# Substitutions in a minibinder against clostridial dUTP diphosphatase

The target was dUTP diphosphatase from Clostridia.

Target sequence: MENRVKVYINVRGEGRIPQYASKHAAGCDLFATMDMVIRPGETKIMPLDFSMAADTDLEAQIRPRSGLSLRTQLRIPNSPGTVDSDYRDTVGVILQNTYNIANLPYQIAADPGLLDELKDNYEEVDLGTYLARHCGITVPGEAAPAVMSQKLYIDKQGNPYGTIYIKKGERIAQMIFCEYKQAEFIPHPDPRSIGEDRGGGFGHTGSK

Starting minibinder: RTRQQQIDVVEYLRDYLGQYANSMDALQAFIDKGPEGSPDRIAYEAAYAYIKSLYDFVYDLRLKNVAMLQ

Predicted complex (target, then binder):
């Protein structure tokens, strides 16, 4: 029989109907509805501008795309993100930029070309100037400059190195539909006596 | 990588160390002023320990990169 089930979908705003890239693809592509800037350590929600209804026995899972995960530090922190069968609100993708700026010295030592790129395409800015420009924060007192003297590399849009820019229309995630069951929990004194027991468990490792 | 690139890397690492050394000196001064066990002193000590760990890692990294120039 067919490998498809009916999913009713209402698209609004800048949303797009998810697309399977091929006949046998397990996941359908999800598209960014807006340009989005995600700075190192930020977590934001990309709205998909659609809602859907499927059979009560299905969940949807929002999963990362392998290429994007390989090339960038963009992650979906709740992956696989469960969309319950009775969820009818607009679907969104939680996106986190996991770049850690503390790794920059190691990256530069491993690839000096990165330092050349930073010199050519970034402005070196002290932390105090960055906080004033971006966060509206002014650090008081003369002692503050010594603590806040660290330097950042800021791109031409005013964002620190490691910032991820998402363009509207990019494929940012994928979605699969999975059958699931709720459990009925029945207390039992000895689960080992039910069915097969594979033996061993956590901590069952030899010194070998 | 070129010799100039390696010199640039070593200079970058030195500047990094200098920036963090200044932060540690400032934190030490706040630590020295605070009562032992006070919430503020505990926070400064935690910040110092974190920055010290970054400093120590980069200090060793710089030594290795200086050796590559010889």
């Amino acid at each position: 029989m067919e490998n498809r089930v009916k999913v009713y979908i209402n698209v609004r705003g800048e949303g797009r109907i998810p697309q399977y890239a091929s006949k046998h693809a397990a996941g359908c592509d999800l598209f960014a509805t807006m340009d989005m800037v995600i700075r190192p350590g930020e977590t934001k929600i990309m709205p998909l501008d659609f809602s859907m209804a499927a059979d009560t026995d299905l969940e949807a899972q929002i999963r990362p795309r392998s290429g994007l995960s390989l090339r960038t530090q963009l992650r979906i922190p709740n992956s696989p993100g469960t969309v319950d069968s009775d969820y009818r609100d607009t679907v969104g993708v939680i996106l986190q930029n996991t770049y850690n700026i503390a790794n920059l010295p190691y990256q530069i030592a491993a690839d000096p070309g990165l330092l050349d790129e930073l010199k050519d395409n970034y402005e070196e800015v002290d932390l105090g100037t960055y906080l004033a420009r971006h966060c509206g924060i002014t650090v008081p007192g003369e002692a503050a400059p010594a603590v806040m003297s660290q330097k950042l590399y800021i791109d031409k849009q005013g964002n620190p190195y490691g910032t991820i820019y998402i363009k509207k229309g990019e494929r940012i995630a994928q979605m699969i539909f999975c059958e699931y069951k709720q459990a009925e929990f029945i207390p039992h004194p000895d689960p080992r006596s039910i069915g097969e027991d594979r033996g061993g468990g956590f901590g069952h490792t030899g010194s070998k | 990588r070129t010799r100039q690139q390696q010199i640039d890397v070593v200079e970058y690492l030195r500047d990094y160390l200098g920036q963090y050394a200044n932060s540690m000196d400032a934190l030490q001064a706040f630590i020295d002023k605070g009562p032992e066990g006070s919430p503020d002193r505990i926070a400064y000590e935690a910040a110092y320990a974190y920055i010290k760990s970054l400093y120590d890692f980069v200090y060793d990294l710089r030594l290795k990169n200086v050796a590559m120039l010889q």

All structures here were computed rather than measured, as was every verdict on whether a substitution strengthened, weakened or maintained binding.

## Y16->M

Binder Y16, in the first helix, rested against target P105. Replacing it with methionine gave a better predicted binder than the starting design, and this became the current lead. M16 touched the same proline, so the gain did not come from a new partner. A slim, flexible chain may have fitted there more easily than a rigid aromatic ring.

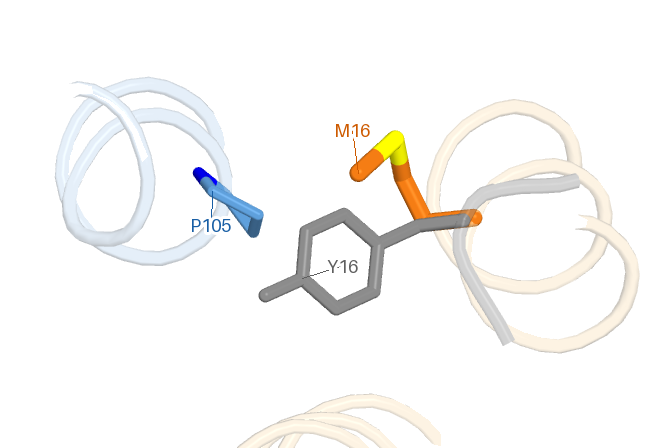
Y16->M beside target P105, with the old side chain in gray, the new one in orange and the target residue in blue. In every panel, a dashed line is a polar contact in that particular model; some don't hold up in repeat predictions, and the text doesn't count them.

## R1->Y

R1, in the binder's N-terminal loop, hydrogen-bonded to the backbone of target A109 and lay against target P112. The tyrosine design was predicted to bind more weakly than the current lead and was set aside. Y1 kept the P112 contact but bonded to the backbone of target A110 instead, while binder Q5 lost its contact with P112. The ring probably shifted the local packing.

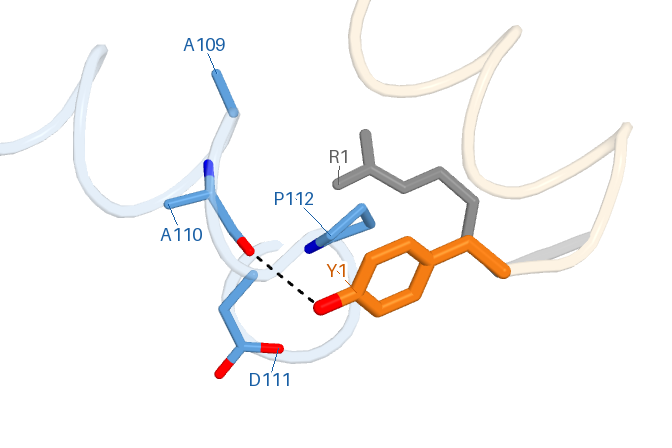
R1->Y near target A109, A110, D111 and P112.

## L54->G

In the binder's second helix, L54 leaned on target A102. Glycine here was a predicted loss, so leucine stayed. G54 made no lasting contact with the target. Removing the hydrophobic contact was one likely cost, and glycine's tendency to destabilize helices may have been another.

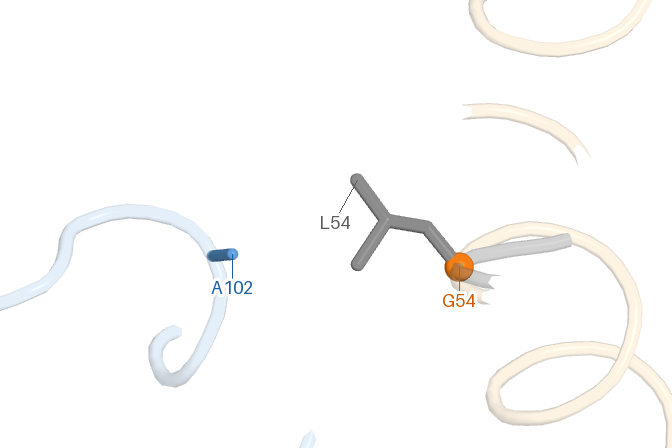
L54->G next to target A102.

## Q5->I

Binder Q5, early in the first helix, touched target P112 and hydrogen-bonded to target D116. Isoleucine was expected to reduce affinity sharply and was not kept. The complex could not be modelled with confidence, leaving the new contacts unknown. An isoleucine side chain cannot form hydrogen bonds, so leaving D116 without its polar partner was a plausible cause.

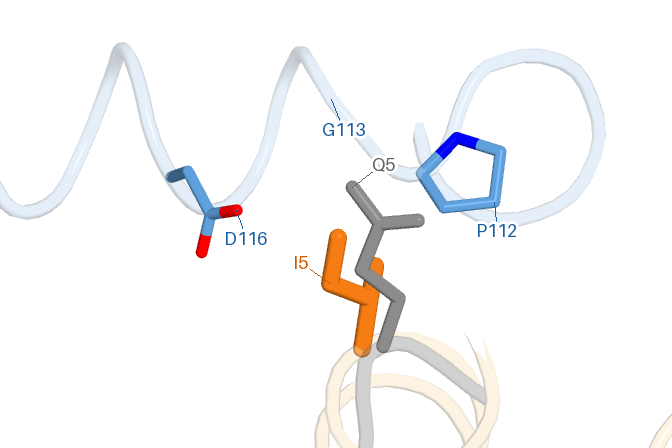
Q5->I with target P112, G113 and D116.

## M16->F

The current lead's M16 sat against target P105. With phenylalanine in its place, the design was far inferior by the score, and methionine remained. No reliable binding arrangement emerged. Both aromatic residues had now ranked below methionine, suggesting that a bulky ring suited this spot poorly, although the contacts could not explain the size of the drop.

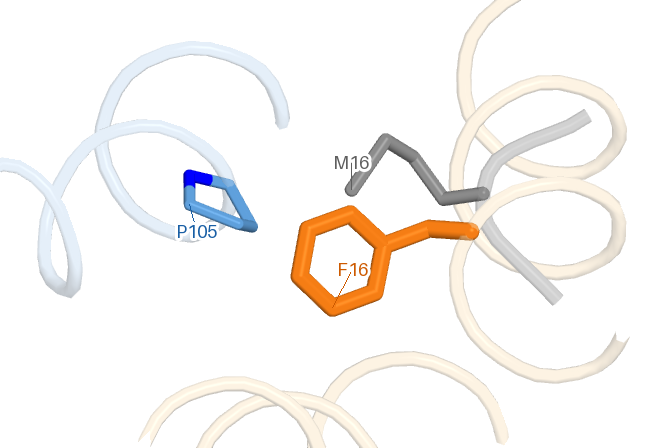
M16->F beside target P105.

## L27->Y

Farther along the binder's first helix, L27 contacted target A146. The tyrosine design was predicted to bind more tightly and became the current lead, carrying Y16->M + L27->Y. Y27 lay against the same alanine and picked up no new partner. Its broad ring may have covered that small side chain better, but the contacts alone did not establish a reason.

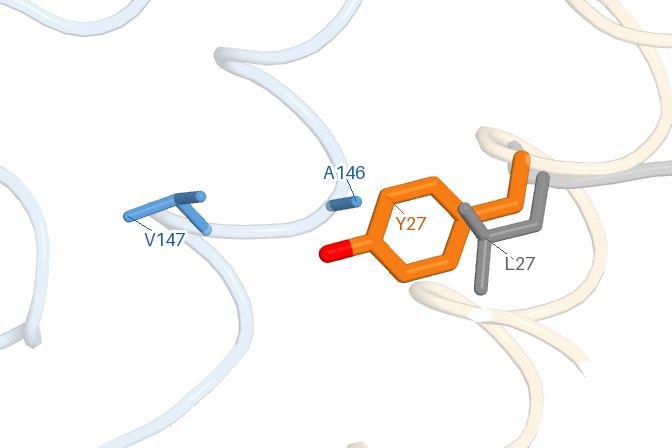
L27->Y near target A146 and V147.

## L61->M

L61, in the binder's second helix, nestled against target P105 and A109. Methionine produced a large predicted loss and was dropped. M61 still reached A109 but traded P105 for target Y106, and binder V9 lost its own contact with A109. Both side chains are hydrophobic and similar in size, so leucine's branched shape was probably what mattered.

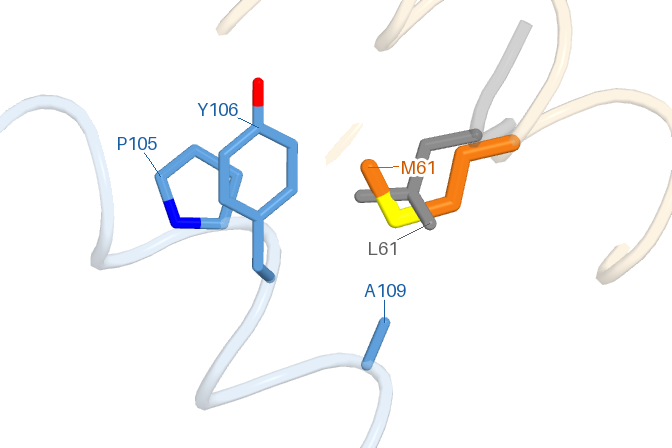
L61->M with target P105, Y106 and A109.

## F30->P

Binder F30, late in the first helix, lay against target E142. Proline left predicted binding about the same, and the current lead kept phenylalanine. P30 also touched E142. Proline usually disrupts a helix, but a distortion this far along may have spared the main interface, and the aromatic ring appeared dispensable.

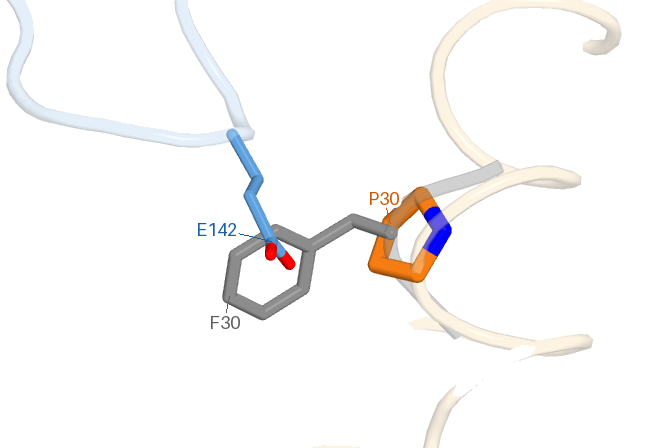
F30->P beside target E142.

## R1->K

Lysine preserved the positive charge of binder R1, which touched target P112 and bonded to the backbone of target A109. The result was a poorer predicted binder, so arginine stayed. K1 retained the proline contact without the hydrogen bond. Charge alone seemed insufficient, perhaps because arginine's longer reach and multiple hydrogen-bond donors suited that backbone better.

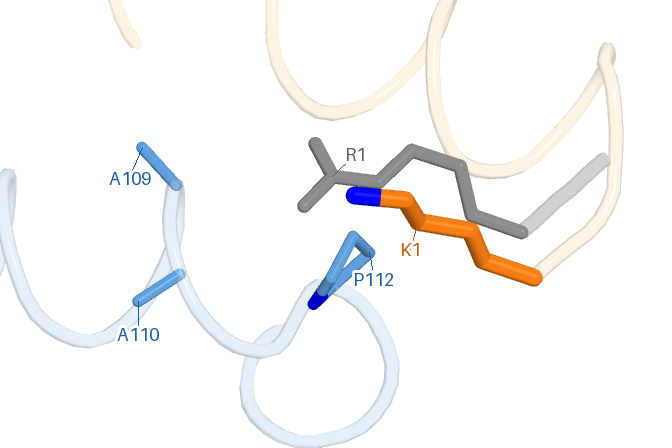
R1->K near target A109, A110 and P112.

## Y44->F

Y44, in the binder's second helix, had no persistent target contact in the current lead. Changing it to phenylalanine was roughly neutral by the score, and the substitution was not carried forward. F44 likewise made no stable contact, which suggested that the missing hydroxyl had contributed little.

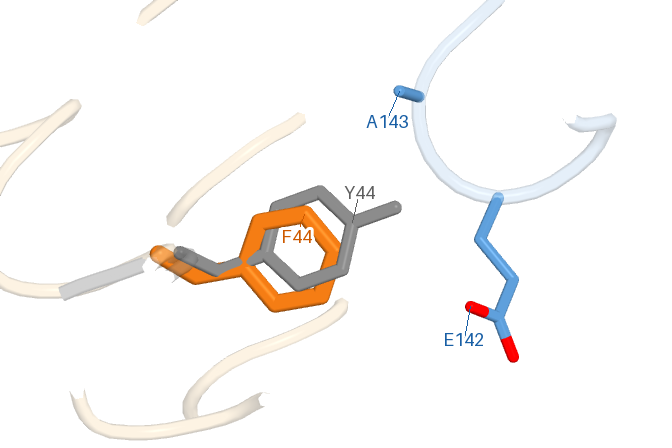
Y44->F with target E142 and A143.

## V9->L

In the binder's first helix, V9 fitted against target A109 and P112. The leucine design was predicted to bind much more weakly and was discarded. L9 touched target I108 and A109 but no longer P112.

Elsewhere, binder Q5 came away from target P112 and binder L13 from target P105. Binder Q19 gained a contact with target Q150 but lost a backbone hydrogen bond to target S149. One extra carbon in a snug site may have been enough to displace the helix along much of its length.

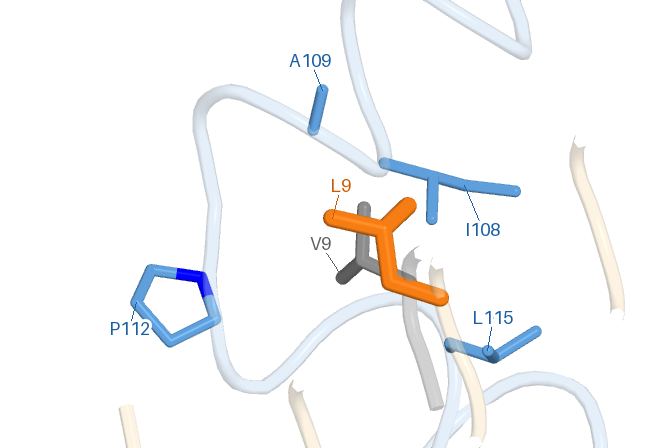
V9->L among target I108, A109, P112 and L115.

## L54->F

This design put phenylalanine where binder L54 met target A102. It was a far poorer predicted binder than the current lead, which kept leucine. F54 still touched A102, so the contacts offered no direct explanation. Taken with the glycine result, the loss suggested a size preference, with glycine too small to reach and phenylalanine too bulky to fit comfortably.

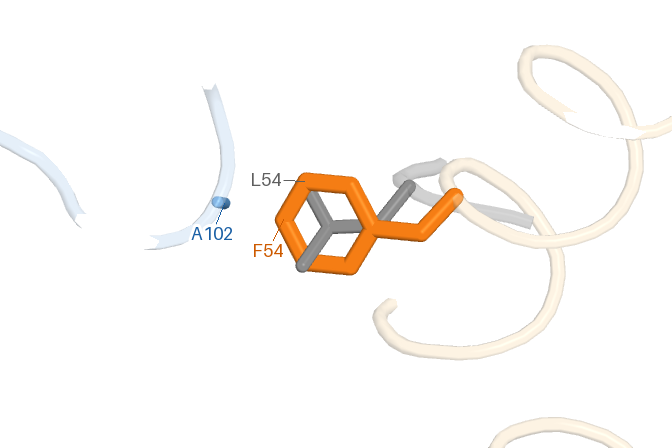
L54->F next to target A102.

## R1->G

Glycine removed the side chain of binder R1, the partner of target P112 and the A109 backbone. The substitution was expected to reduce affinity and was left out. G1 held no consistent contact with the target. Losing both interactions probably left the N-terminus untethered.

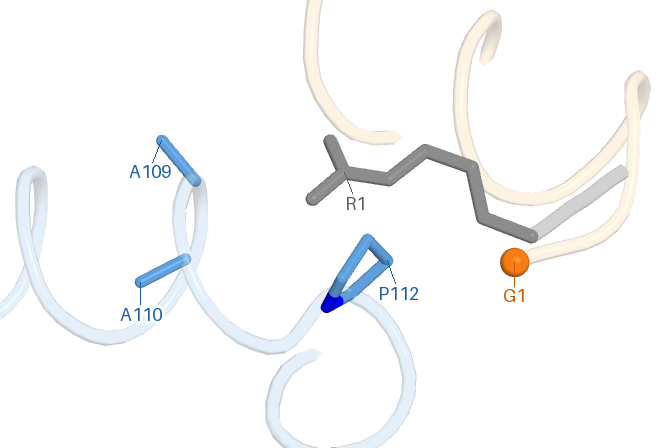
R1->G near target A109, A110 and P112.

## M16->K

In the current lead, M16 only grazed target P105. Lysine brought a predicted gain, making Y16->K + L27->Y the current lead, written relative to the start. K16 merely brushed target P105, Q150 and K151. Nearby, however, binder Q19 gained a backbone hydrogen bond to Q150, and binder Y20 settled against the same residue.

The benefit may therefore have been indirect. Lysine is flexible like methionine, and its charged tip is comfortable in water, which could suit a lightly engaged position while letting its neighbors approach the target loop.

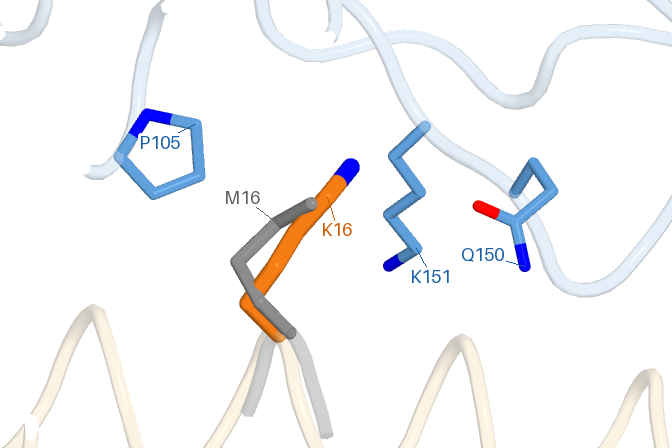
M16->K with target P105, Q150 and K151.

## S23->Y

Binder S23, in the first helix, sat against target A146 and hydrogen-bonded to its backbone, as well as to target S149 and Q150. Tyrosine was inferior by the score, so serine stayed. Y23 touched A146 and Q150 and bonded to the Q150 backbone, but the original hydrogen bonds were gone.

Binder Y20 also lost target Q150, and binder A26 lost target P145 and A146. New contacts formed from binder K16 to target P105 and binder F30 to target A143, along with a salt bridge between binder K33 and target E142. These apparently could not make up for the close polar fit that a small serine allowed.

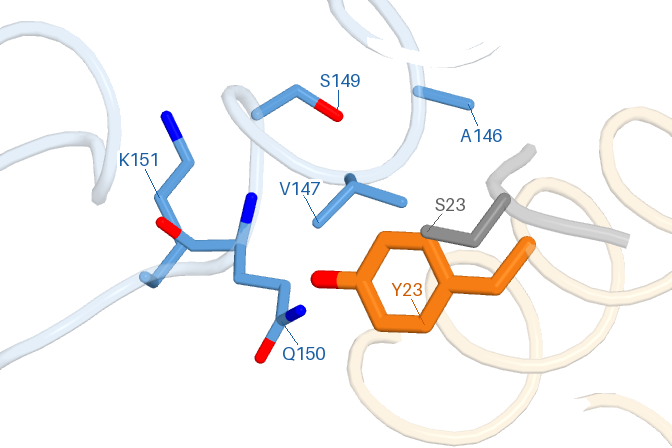
S23->Y among target A146, V147, S149, Q150 and K151.

## Y50->N

Y50, in the binder's second helix, made only glancing contact with target A102. Predicted affinity was essentially unchanged with asparagine, and the current lead stood. N50 had no regular target partner, so the original contact had probably been worth little.

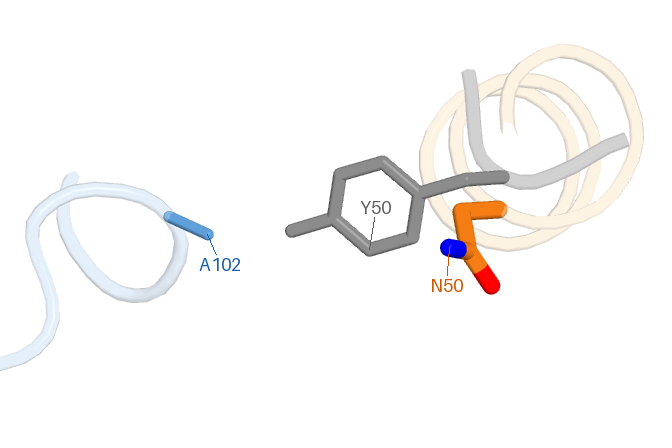
Y50->N beside target A102.

## Y44->N

In the model of the current lead, Y44 now hydrogen-bonded to target E142. The asparagine design came out about level by the score and was not adopted. N44 lost that bond, while binder F30 gained a contact with target A143 and binder S23 stopped packing against target A146. Since phenylalanine had also been tolerated, position 44 seemed to matter little.

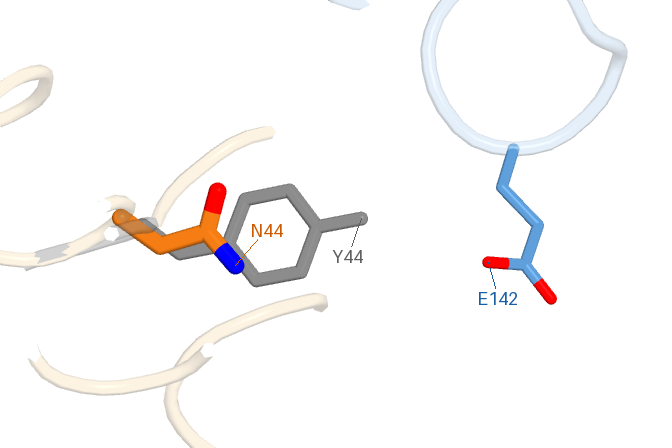
Y44->N next to target E142.

## R1->L

Leucine placed a purely hydrophobic side chain where binder R1 engaged target P112 and the A109 backbone. This design was predicted to bind more weakly, and arginine was retained. L1 touched P112 but made no hydrogen bond. Binder Q5 lost its P112 contact, while binder F30 gained one with target A143. Every replacement for R1 had lost the bond to A109, making that the likeliest shared cause.

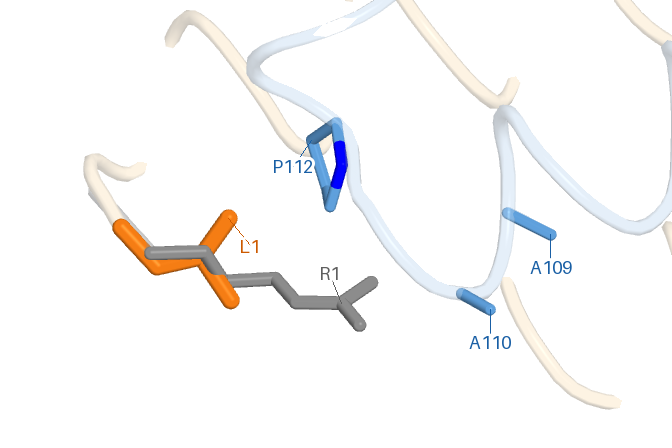
R1->L near target A109, A110 and P112.

## The best design and what the predictions favored

The best design carried Y16->K + L27->Y and was predicted to bind far more tightly than the start, with a confidently modelled interface.

Final sequence: RTRQQQIDVVEYLRDKLGQYANSMDAYQAFIDKGPEGSPDRIAYEAAYAYIKSLYDFVYDLRLKNVAMLQ

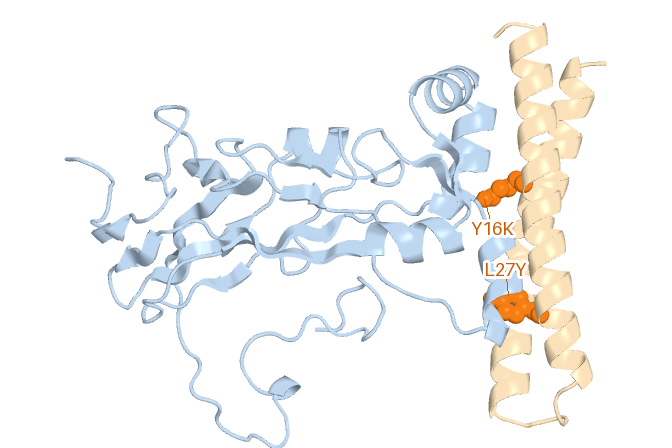
The whole final complex, with the target in pale blue, the binder in pale orange and the side chains from Y16->K + L27->Y as orange spheres.

The predictions favored closely fitted hydrophobic side chains over the target's helical surface from A102 to L115. Binder V9, Y12 and L13 covered it from the first helix, and L54, F57, V58 and L61 from the second. Of these, only positions 9, 54 and 61 were varied, and they preferred valine, leucine and leucine respectively. Even the conservative V9->L and L61->M caused large predicted losses, so shape appeared to matter along with hydrophobicity.

Around that patch, the models favored specific hydrogen bonds: arginine at binder position 1 for the target A109 backbone, and glutamine at 5 for target D116. At the target's other patch, from P145 to K151, binder Q19 and S23 supplied hydrogen bonds while Y20, A26 and Y27 added packing. Small, polar serine was preferred to tyrosine at 23, whereas tyrosine was preferred to leucine at 27. Between the patches, position 16 did best with a flexible lysine.

Binder positions 30, 44 and 50 tolerated the substitutions tried but offered no predicted gain. The predictions argued against aromatic rings at 16 or 23, resizing or reshaping the side chains at 9, 54 and 61, and giving up the hydrogen bonds made by R1 and Q5.